Student: What is the target, and where does the binder sit?

Tutor: It is NimA, a bacterial nitroimidazole reductase of the pyridoxamine 5'-phosphate oxidase superfamily. A 63-residue minibinder is modelled against a site of helices, loops and strands that mixes hydrophobic and charged side chains. All structures and binding effects here come from building and scoring computer models, not from measurement.

Student: The target sequence is: MGKYHMSNRPNREIKSEEQIIELLEKGKYVTISLCKDSQPYIVTLSYGYDKDTNSLYMHCAKNGLKLDFIRANAKACDTVIEDGGYIYNECGHWYKSLVLWGEISILTNTDEKRKGMEIILNHLETDNDFIKKKLDSDIKLYQDLVVLKYVINEIHGKSGR

The starting binder is: PTLFERMADRLTPSQLEIVRRFDADLRAAEASGDPKAIYEARQLLVFLISAFLDEPIYDPELQ

Structure prediction before any mutation:
């Protein structure tokens, strides 16, 4: 499933690594396609992006259909979409989209869960130091949190302008 | 009803034990009258419940 080239219009392909990273850092939600025994399933989750490991981190409920799919098949194709706005002198709305190929896993190590939650908080919250301090002081919280890591293997970006 | 009372039936027993502690911290902060302490304790409670339930939690006191 790995390497797909998604663009028939090369001038609309986002080629700059810096622009792709900016989109990942600005995005709030990722839509994840999963597949178990040829049955697709889609979920949308809030995420945090870690540039150092080129990974997305998410949290989710302790039980659920998505976890069954992930345990059966770690391969996932994801999308992050930035809704553009009205562009002066042109009629319409512009958007940027990314397609991500990679693998998703359920973290079991407490230190990795803590790192993942910190990345999610830093990505989504502007005033989060008190949250991080509380989480760091109460290790038992991590036993009841589910943290997912999505390692990005390939990214394709497209812009409507 | 408080945020804790509204959400308690949706939590597992272990989650409820944890959330009860955060709710007690919020009650104590409210008794102190310190606006920053109240804000932080409420944000922690909302964050925790949202993470356990995997959904946004509406709390009208976080305006």
């Amino acid at each position: 499933m790995g390497k797909y080239h998604m663009s028939n219009r090369p001038n609309r392909e986002i080629k700059s690594e810096e622009q792709i990273i900016e989109l990942l850092e600005k995005g709030k939600y990722v839509t994840i396609s999963l597949c178990k025994d040829s049955q697709p399933y889609i979920v949308t989750l809030s995420y945090g992006y870690d540039k150092d490991t080129n990974s997305l981190y998410m949290h989710c409920a302790k039980n659920g259909l998505k976890l069954d799919f992930i345990r059966a098949n770690a391969k996932a194709c994801d999308t992050v979409i930035e809704d553009g706005g009205y562009i002066y002198n042109e009629c319409g709305h512009w958007y940027k989209s990314l397609v991500l190929w990679g693998e998703i896993s359920i973290l079991t190590n407490t230190d990795e869960k803590r790192k993942g939650m910190e990345i999610i908080l830093n990505h989504l919250e502007t005033d989060n130091d008190f949250i991080k301090k509380k989480l760091d002081s109460d290790i038992k919280l991590y036993q009841d949190l589910v943290v997912l890591k999505y390692v990005i293997n390939e990214i394709h970006g497209k812009s409507g302008r | 009803p408080t945020l804790f009372e509204r959400m308690a039936d949706r939590l597992t027993p272990s989650q409820l034990e944890i959330v009860r502690r955060f709710d007690a911290d919020l009650r104590a902060a409210e008794a102190s009258g310190d606006p920053k302490a109240i804000y932080e304790a409420r944000q922690l409670l909302v964050f925790l419940i949202s993470a356990f339930l995997d959904e946004p939690i509406y709390d009208p006191e976080l305006q």

The binder's Q15, in helix 2, rests against the target's D144. What does Q15R do?

Tutor: It is predicted to destabilize the complex. Arginine might seem suited to aspartate, but the candidate has no reliable pose, so contacts cannot explain the loss.

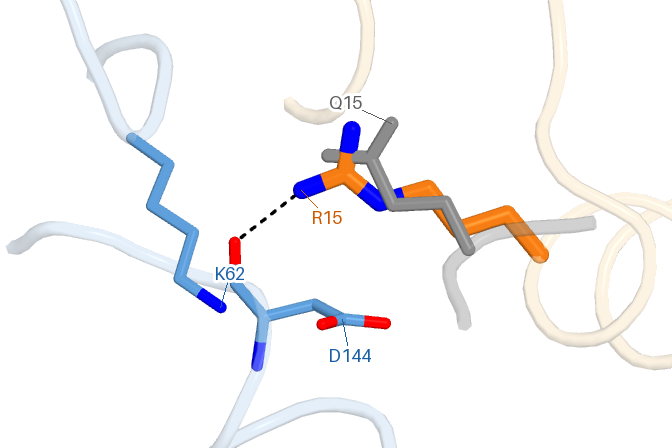
Q15R near target K62 and D144, with the old side chain gray, the new one orange and target residues blue. Dashes in these pictures mark polar contacts in a single prediction; the discussion ignores those that don't recur across predictions.

Student: What about I18V? That isoleucine touches target L141 and D144.

Tutor: Predicted affinity is about unchanged. Valine keeps only L141, suggesting that the other contact is dispensable. The start remains the best design so far.

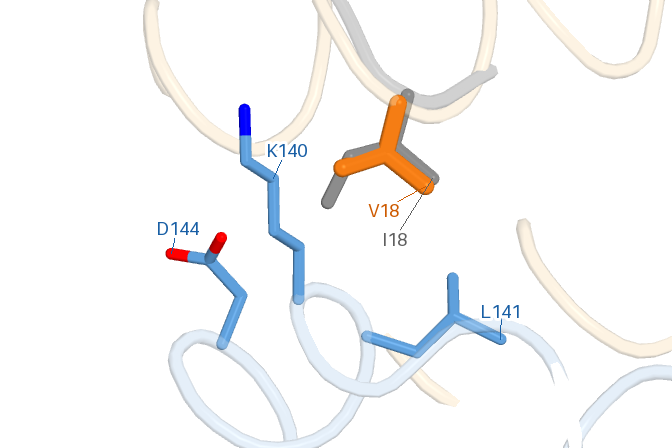
I18V with target K140, L141 and D144.

Student: S14 hydrogen-bonds to target D144, which Q15 also touches. How do S14N and Q15R fare together?

Tutor: They are inferior by the score, with no dependable pose. Q15R is unfavorable alone, so the effect of S14N is unclear.

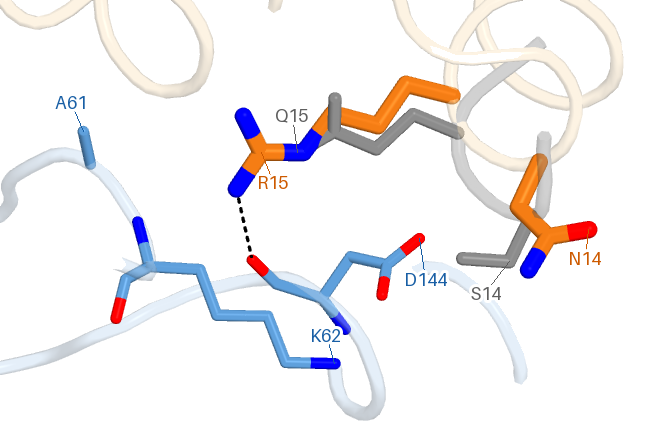
S14N and Q15R near target A61, K62 and D144.

Student: And D54G? This loop aspartate lies against target C60 and A61 and forms a salt bridge with K66.

Tutor: That is predicted to stabilize the complex, and it carries forward. Glycine only grazes target L45, H59, C60 and A61. Elsewhere, binder Q15 gains a hydrogen bond to the target's D144 backbone, and Y39 and Q43 gain bonds to target D127, though D25 loses its bridge to target K134. A smaller, more flexible residue may let the helices settle better.

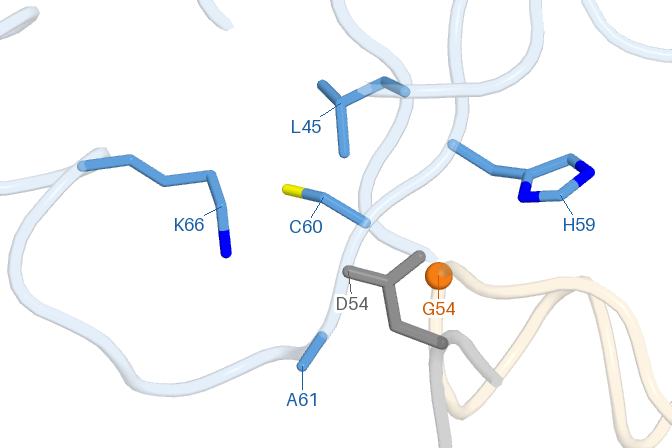
D54G with target L45, H59, C60, A61 and K66.

Student: What of Q15V with F52S? Q15 bonds to target D144, and F52, in helix 3, lies against D144 and L145.

Tutor: Predicted affinity is far lower, and the pose is uncertain. Losing both a hydrogen bond and aromatic packing is a plausible cause.

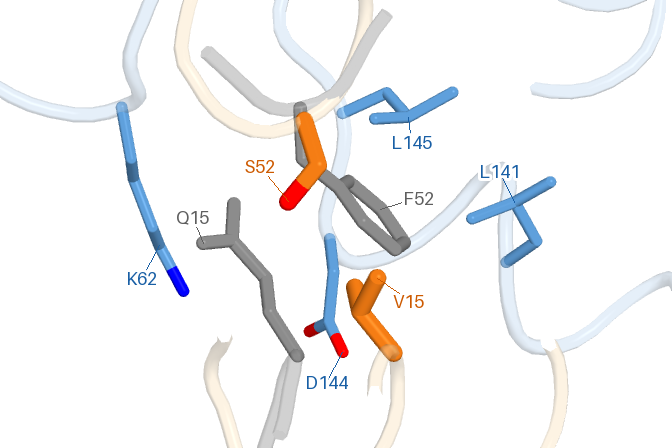
Q15V and F52S near target K62, L141, D144 and L145.

Student: E40 contacts target F130. What happens with E40Y?

Tutor: The candidate is expected to be a weaker binder. Tyrosine meets target N128 instead, binder Y39 and Q43 lose their bonds to target D127, and F47 leaves target I131. The bulky ring probably shifts helix 3.

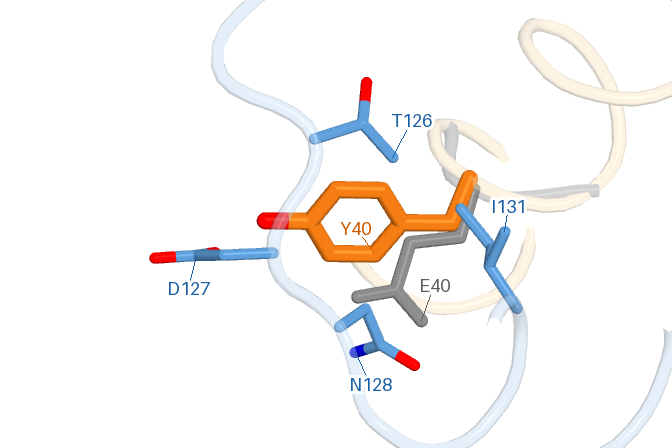
E40Y with target T126, D127, N128 and I131, the old binder laid onto the new pose.

Student: How about Q15N with F22R? Q15 bonds to target D144, while F22 just brushes target K134 and D138.

Tutor: The pair is far inferior by the score. Without a trustworthy pose, the reason stays open.

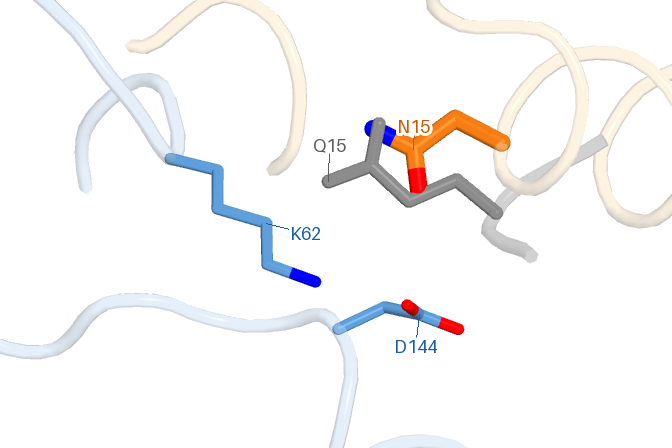
Q15N near target K62 and D144.

Student: And F22W with L44A? F22 has those light contacts, and L44 sits against target F130, I131 and K134.

Tutor: Predicted affinity is far higher, making this the best design so far. Tryptophan lies against target K134 and L141 and hydrogen-bonds to D138, while alanine keeps F130. Binder D25 regains its bridge to target K134, and Q43 bonds to target E125. Shrinking position 44 may make room for the indole, which offers both a broad nonpolar face and a hydrogen-bond donor. Neither substitution can take the credit alone.

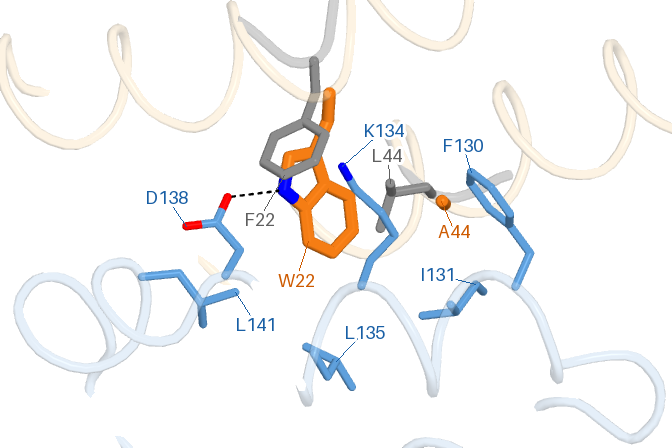
F22W and L44A with target F130, I131, K134, D138 and L141.

Student: Starting from those W22 and A44 contacts, what do W22Y and A44L do?

Tutor: They are predicted to destabilize the complex greatly. Tyrosine still bonds to target D138 but lacks the packing on K134 and L141, and leucine again reaches I131 and K134. The binder's D25 bridge disappears, as does the bond from Q43 to target E125. Bonding to D138 is apparently not enough.

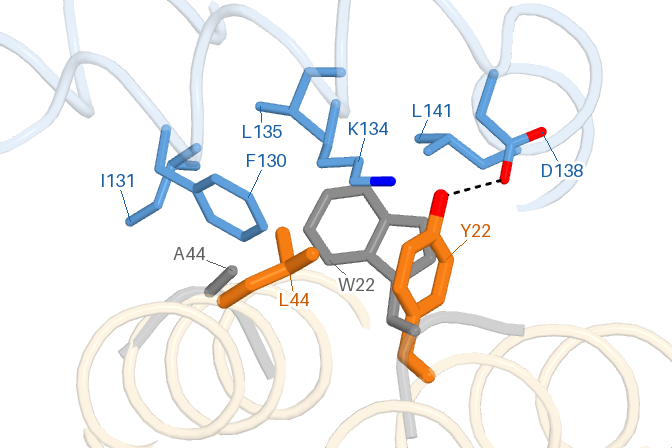
W22Y and A44L with target F130, I131, K134, D138 and L141.

Student: What about A41I with F52W? A41 grazes target F130, and F52 touches target D144 and L145.

Tutor: Predicted affinity is lower. Isoleucine presses against F130, and tryptophan adds packing and a backbone hydrogen bond at target L141. However, binder S14 and I18 lose their contacts with target D144, so the added bulk may displace helix 2.

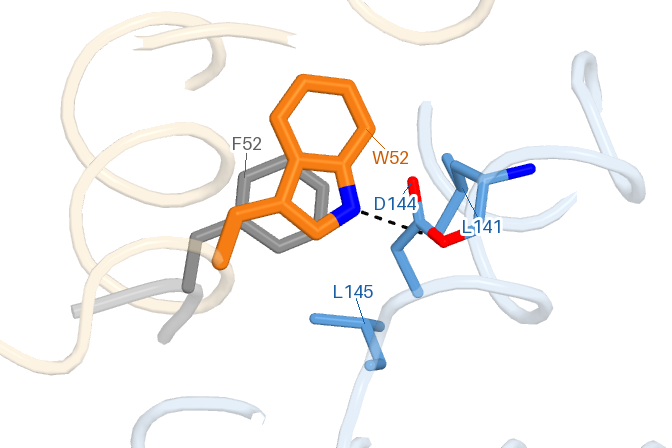
F52W with target L141, D144 and L145.

Student: And F52Y with L53P? F52 has the same partners, and L53 just reaches target A61.

Tutor: That candidate is inferior by the score. Tyrosine bonds to the target's L141 backbone but stops packing on D144, and proline makes a backbone bond with A61. Proline may strain the end of helix 3, though the two effects are not separated.

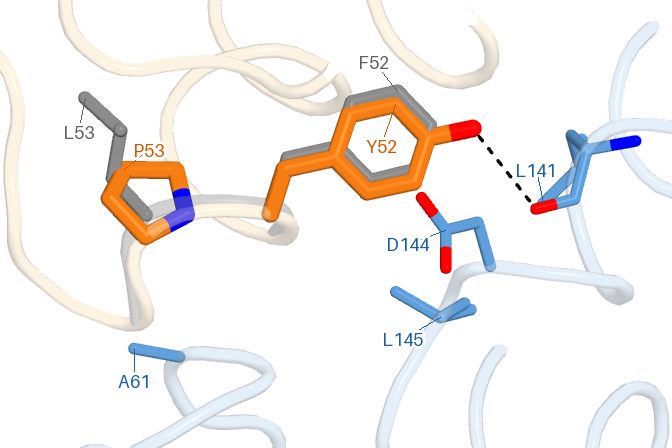
F52Y and L53P with target A61, L141, D144 and L145.

Student: A44 touches target F130, and F52 touches target D144 and L145. What do A44L and F52W give?

Tutor: The result is expected to be a much weaker binder. Leucine adds target I131 and K134, and tryptophan bonds to the L141 backbone, but binder S14 and Q15 lose their bonds to target D144. Both candidates that restore L44 fall sharply, hinting that this position should stay small.

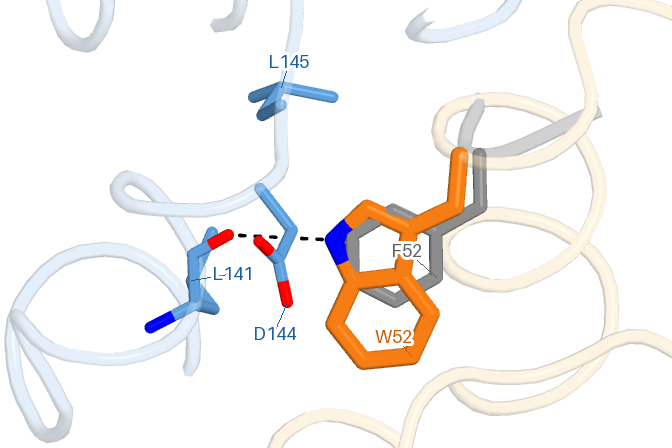
F52W with target L141, D144 and L145.

Student: How about E40D with Q43R? E40 touches target F130. Q43 bonds to target E125 and the D127 backbone, and rests on I131.

Tutor: The pair is superior by the score and becomes the best design so far. Arginine keeps I131, forms a salt bridge with E125, and bonds to target N128 and the T126 and D127 backbones. Aspartate keeps F130 but sits near the like-charged D127, which binder K36 now bridges. Arginine's charge and hydrogen-bond donors probably suit this acidic loop, although its contribution is not isolated.

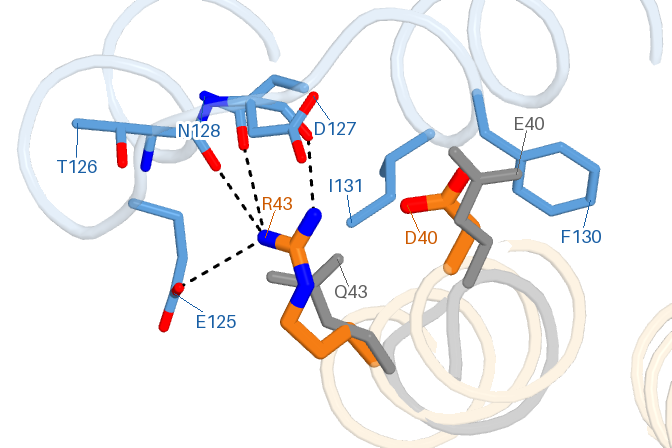
E40D and Q43R with target E125, T126, D127, N128 and F130.

Student: What of Q15M with R21E? Q15 bonds to the target's D144 backbone, and R21 bridges to target D138.

Tutor: They are about level by the score and are not kept. Methionine lies against target K62 and D144, while glutamate puts a negative charge beside D138. Either the effects offset each other or the lost polar contacts matter little.

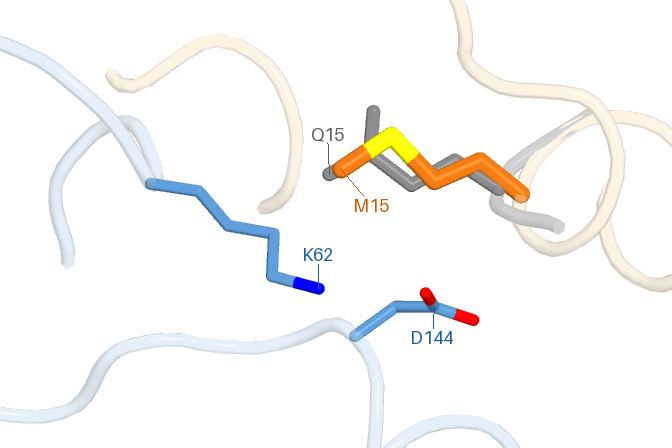
Q15M with target K62 and D144.

Student: And F47I with F52K? F47 nestles among target M117, I120, L121, I131 and L135, while F52 meets target D144 and L145.

Tutor: Predicted affinity is much lower. Isoleucine reaches only target E125 and I131. Lysine bridges to D144 and bonds to the L141 backbone, but leaves L145. The new polar contacts seemingly cannot repay the lost hydrophobic packing.

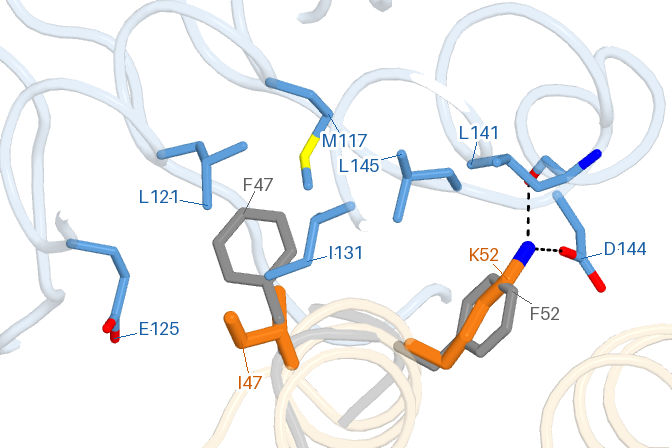
F47I and F52K with target M117, L121, I131, D144 and L145.

Student: K36 bridges to target D127, and L48 skims target L141. What happens with K36L and L48F?

Tutor: They are predicted to destabilize the complex severely. Leucine finds no steady partner. Phenylalanine contacts target I131, K134, L135 and L141, but binder W22 loses target L135 and D138. The new ring may compete with W22 for space, compounding the lost salt bridge.

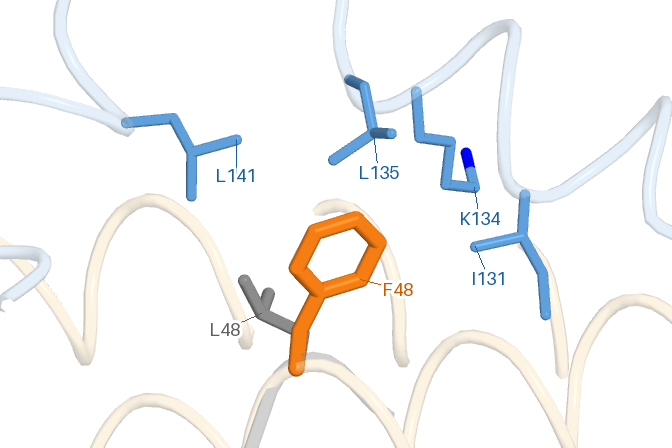
L48F with target I131, K134, L135 and L141.

Student: What about A51K, where alanine sits against target H59 and M117?

Tutor: A weaker binder is expected. Lysine keeps both partners and bonds to H59, yet binder A44 loses target I131 and F47 loses target I120. The long side chain may nudge helix 3 off the hydrophobic patch.

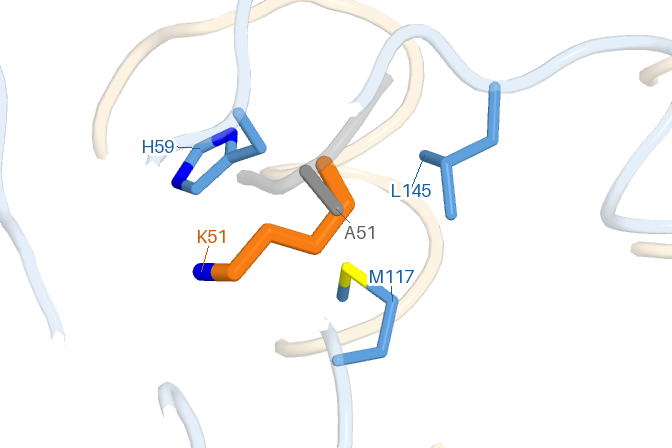
A51K with target H59, M117 and L145.

Student: And K36R with F52Y? K36 pairs with target D127, and F52 touches target D144 and L145.

Tutor: Predicted affinity is essentially the same, so neither is kept. Arginine preserves the bridge, and tyrosine preserves the packing while bonding to the target's L141 backbone. This apparent tolerance of tyrosine makes L53P the likelier culprit in its earlier pairing.

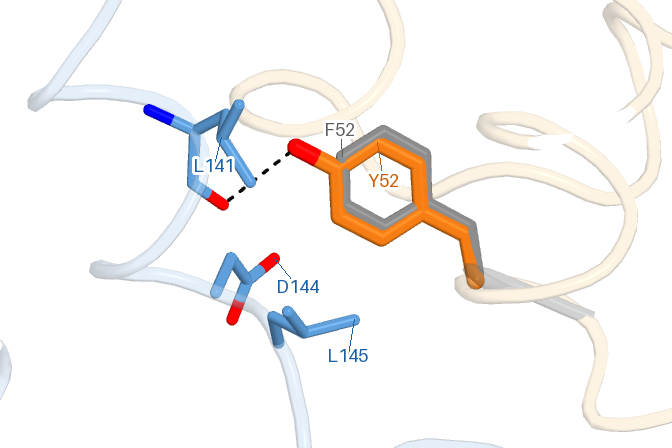
F52Y with target L141, D144 and L145.

Student: How do R43Y and F47H fare? R43 engages the target loop from E125 to N128, and F47 fills the patch around target L121.

Tutor: By the score they are far inferior. Tyrosine bonds to E125 and touches I131, but lacks the salt bridge and the other loop bonds. Histidine keeps only target L121 and I131. Both losses probably contribute.

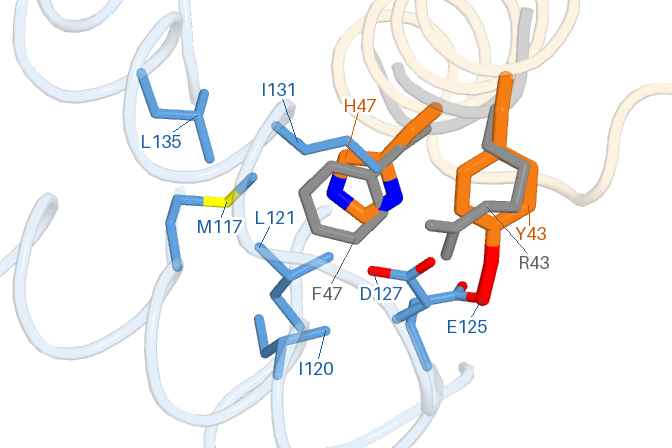
R43Y and F47H with target M117, L121, E125, D127 and I131.

Student: Which design is best overall?

Tutor: The one carrying F22W, E40D, Q43R, L44A and D54G. Its interface is confidently modelled, and its predicted affinity is far higher than the start's.

Its sequence is: PTLFERMADRLTPSQLEIVRRWDADLRAAEASGDPKAIYDARRALVFLISAFLGEPIYDPELQ

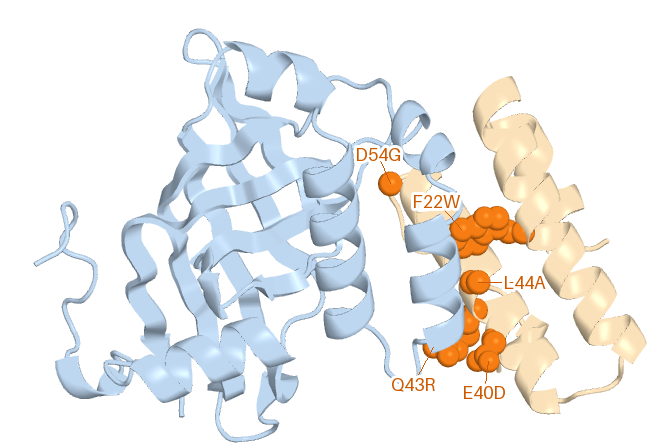
The final complex, with the target pale blue, the binder pale orange and side chains that differ from the start as orange spheres.

Student: So what does this target want from a binder?

Tutor: The predictions favor an aromatic core with polar edges. Binder F47 fills the target's hydrophobic patch, W22 paired with a small A44 covers target K134 and L141, and phenylalanine or tyrosine at 52 meets target L145. The target's acidic loop suits R43, seen together with D40, and a positive residue at 36. Binder S14 and Q15 bond to target D144, D25 pairs with target K134, and glycine is preferred to aspartate at 54.

They disfavor arginine at 15, tyrosine at 40 and lysine at 51. Paired substitutions also argue, less certainly, against smaller side chains at 47, nonaromatic ones or tryptophan at 52, proline at 53, and added bulk at 44 or 48, where new contacts can come at the expense of existing ones.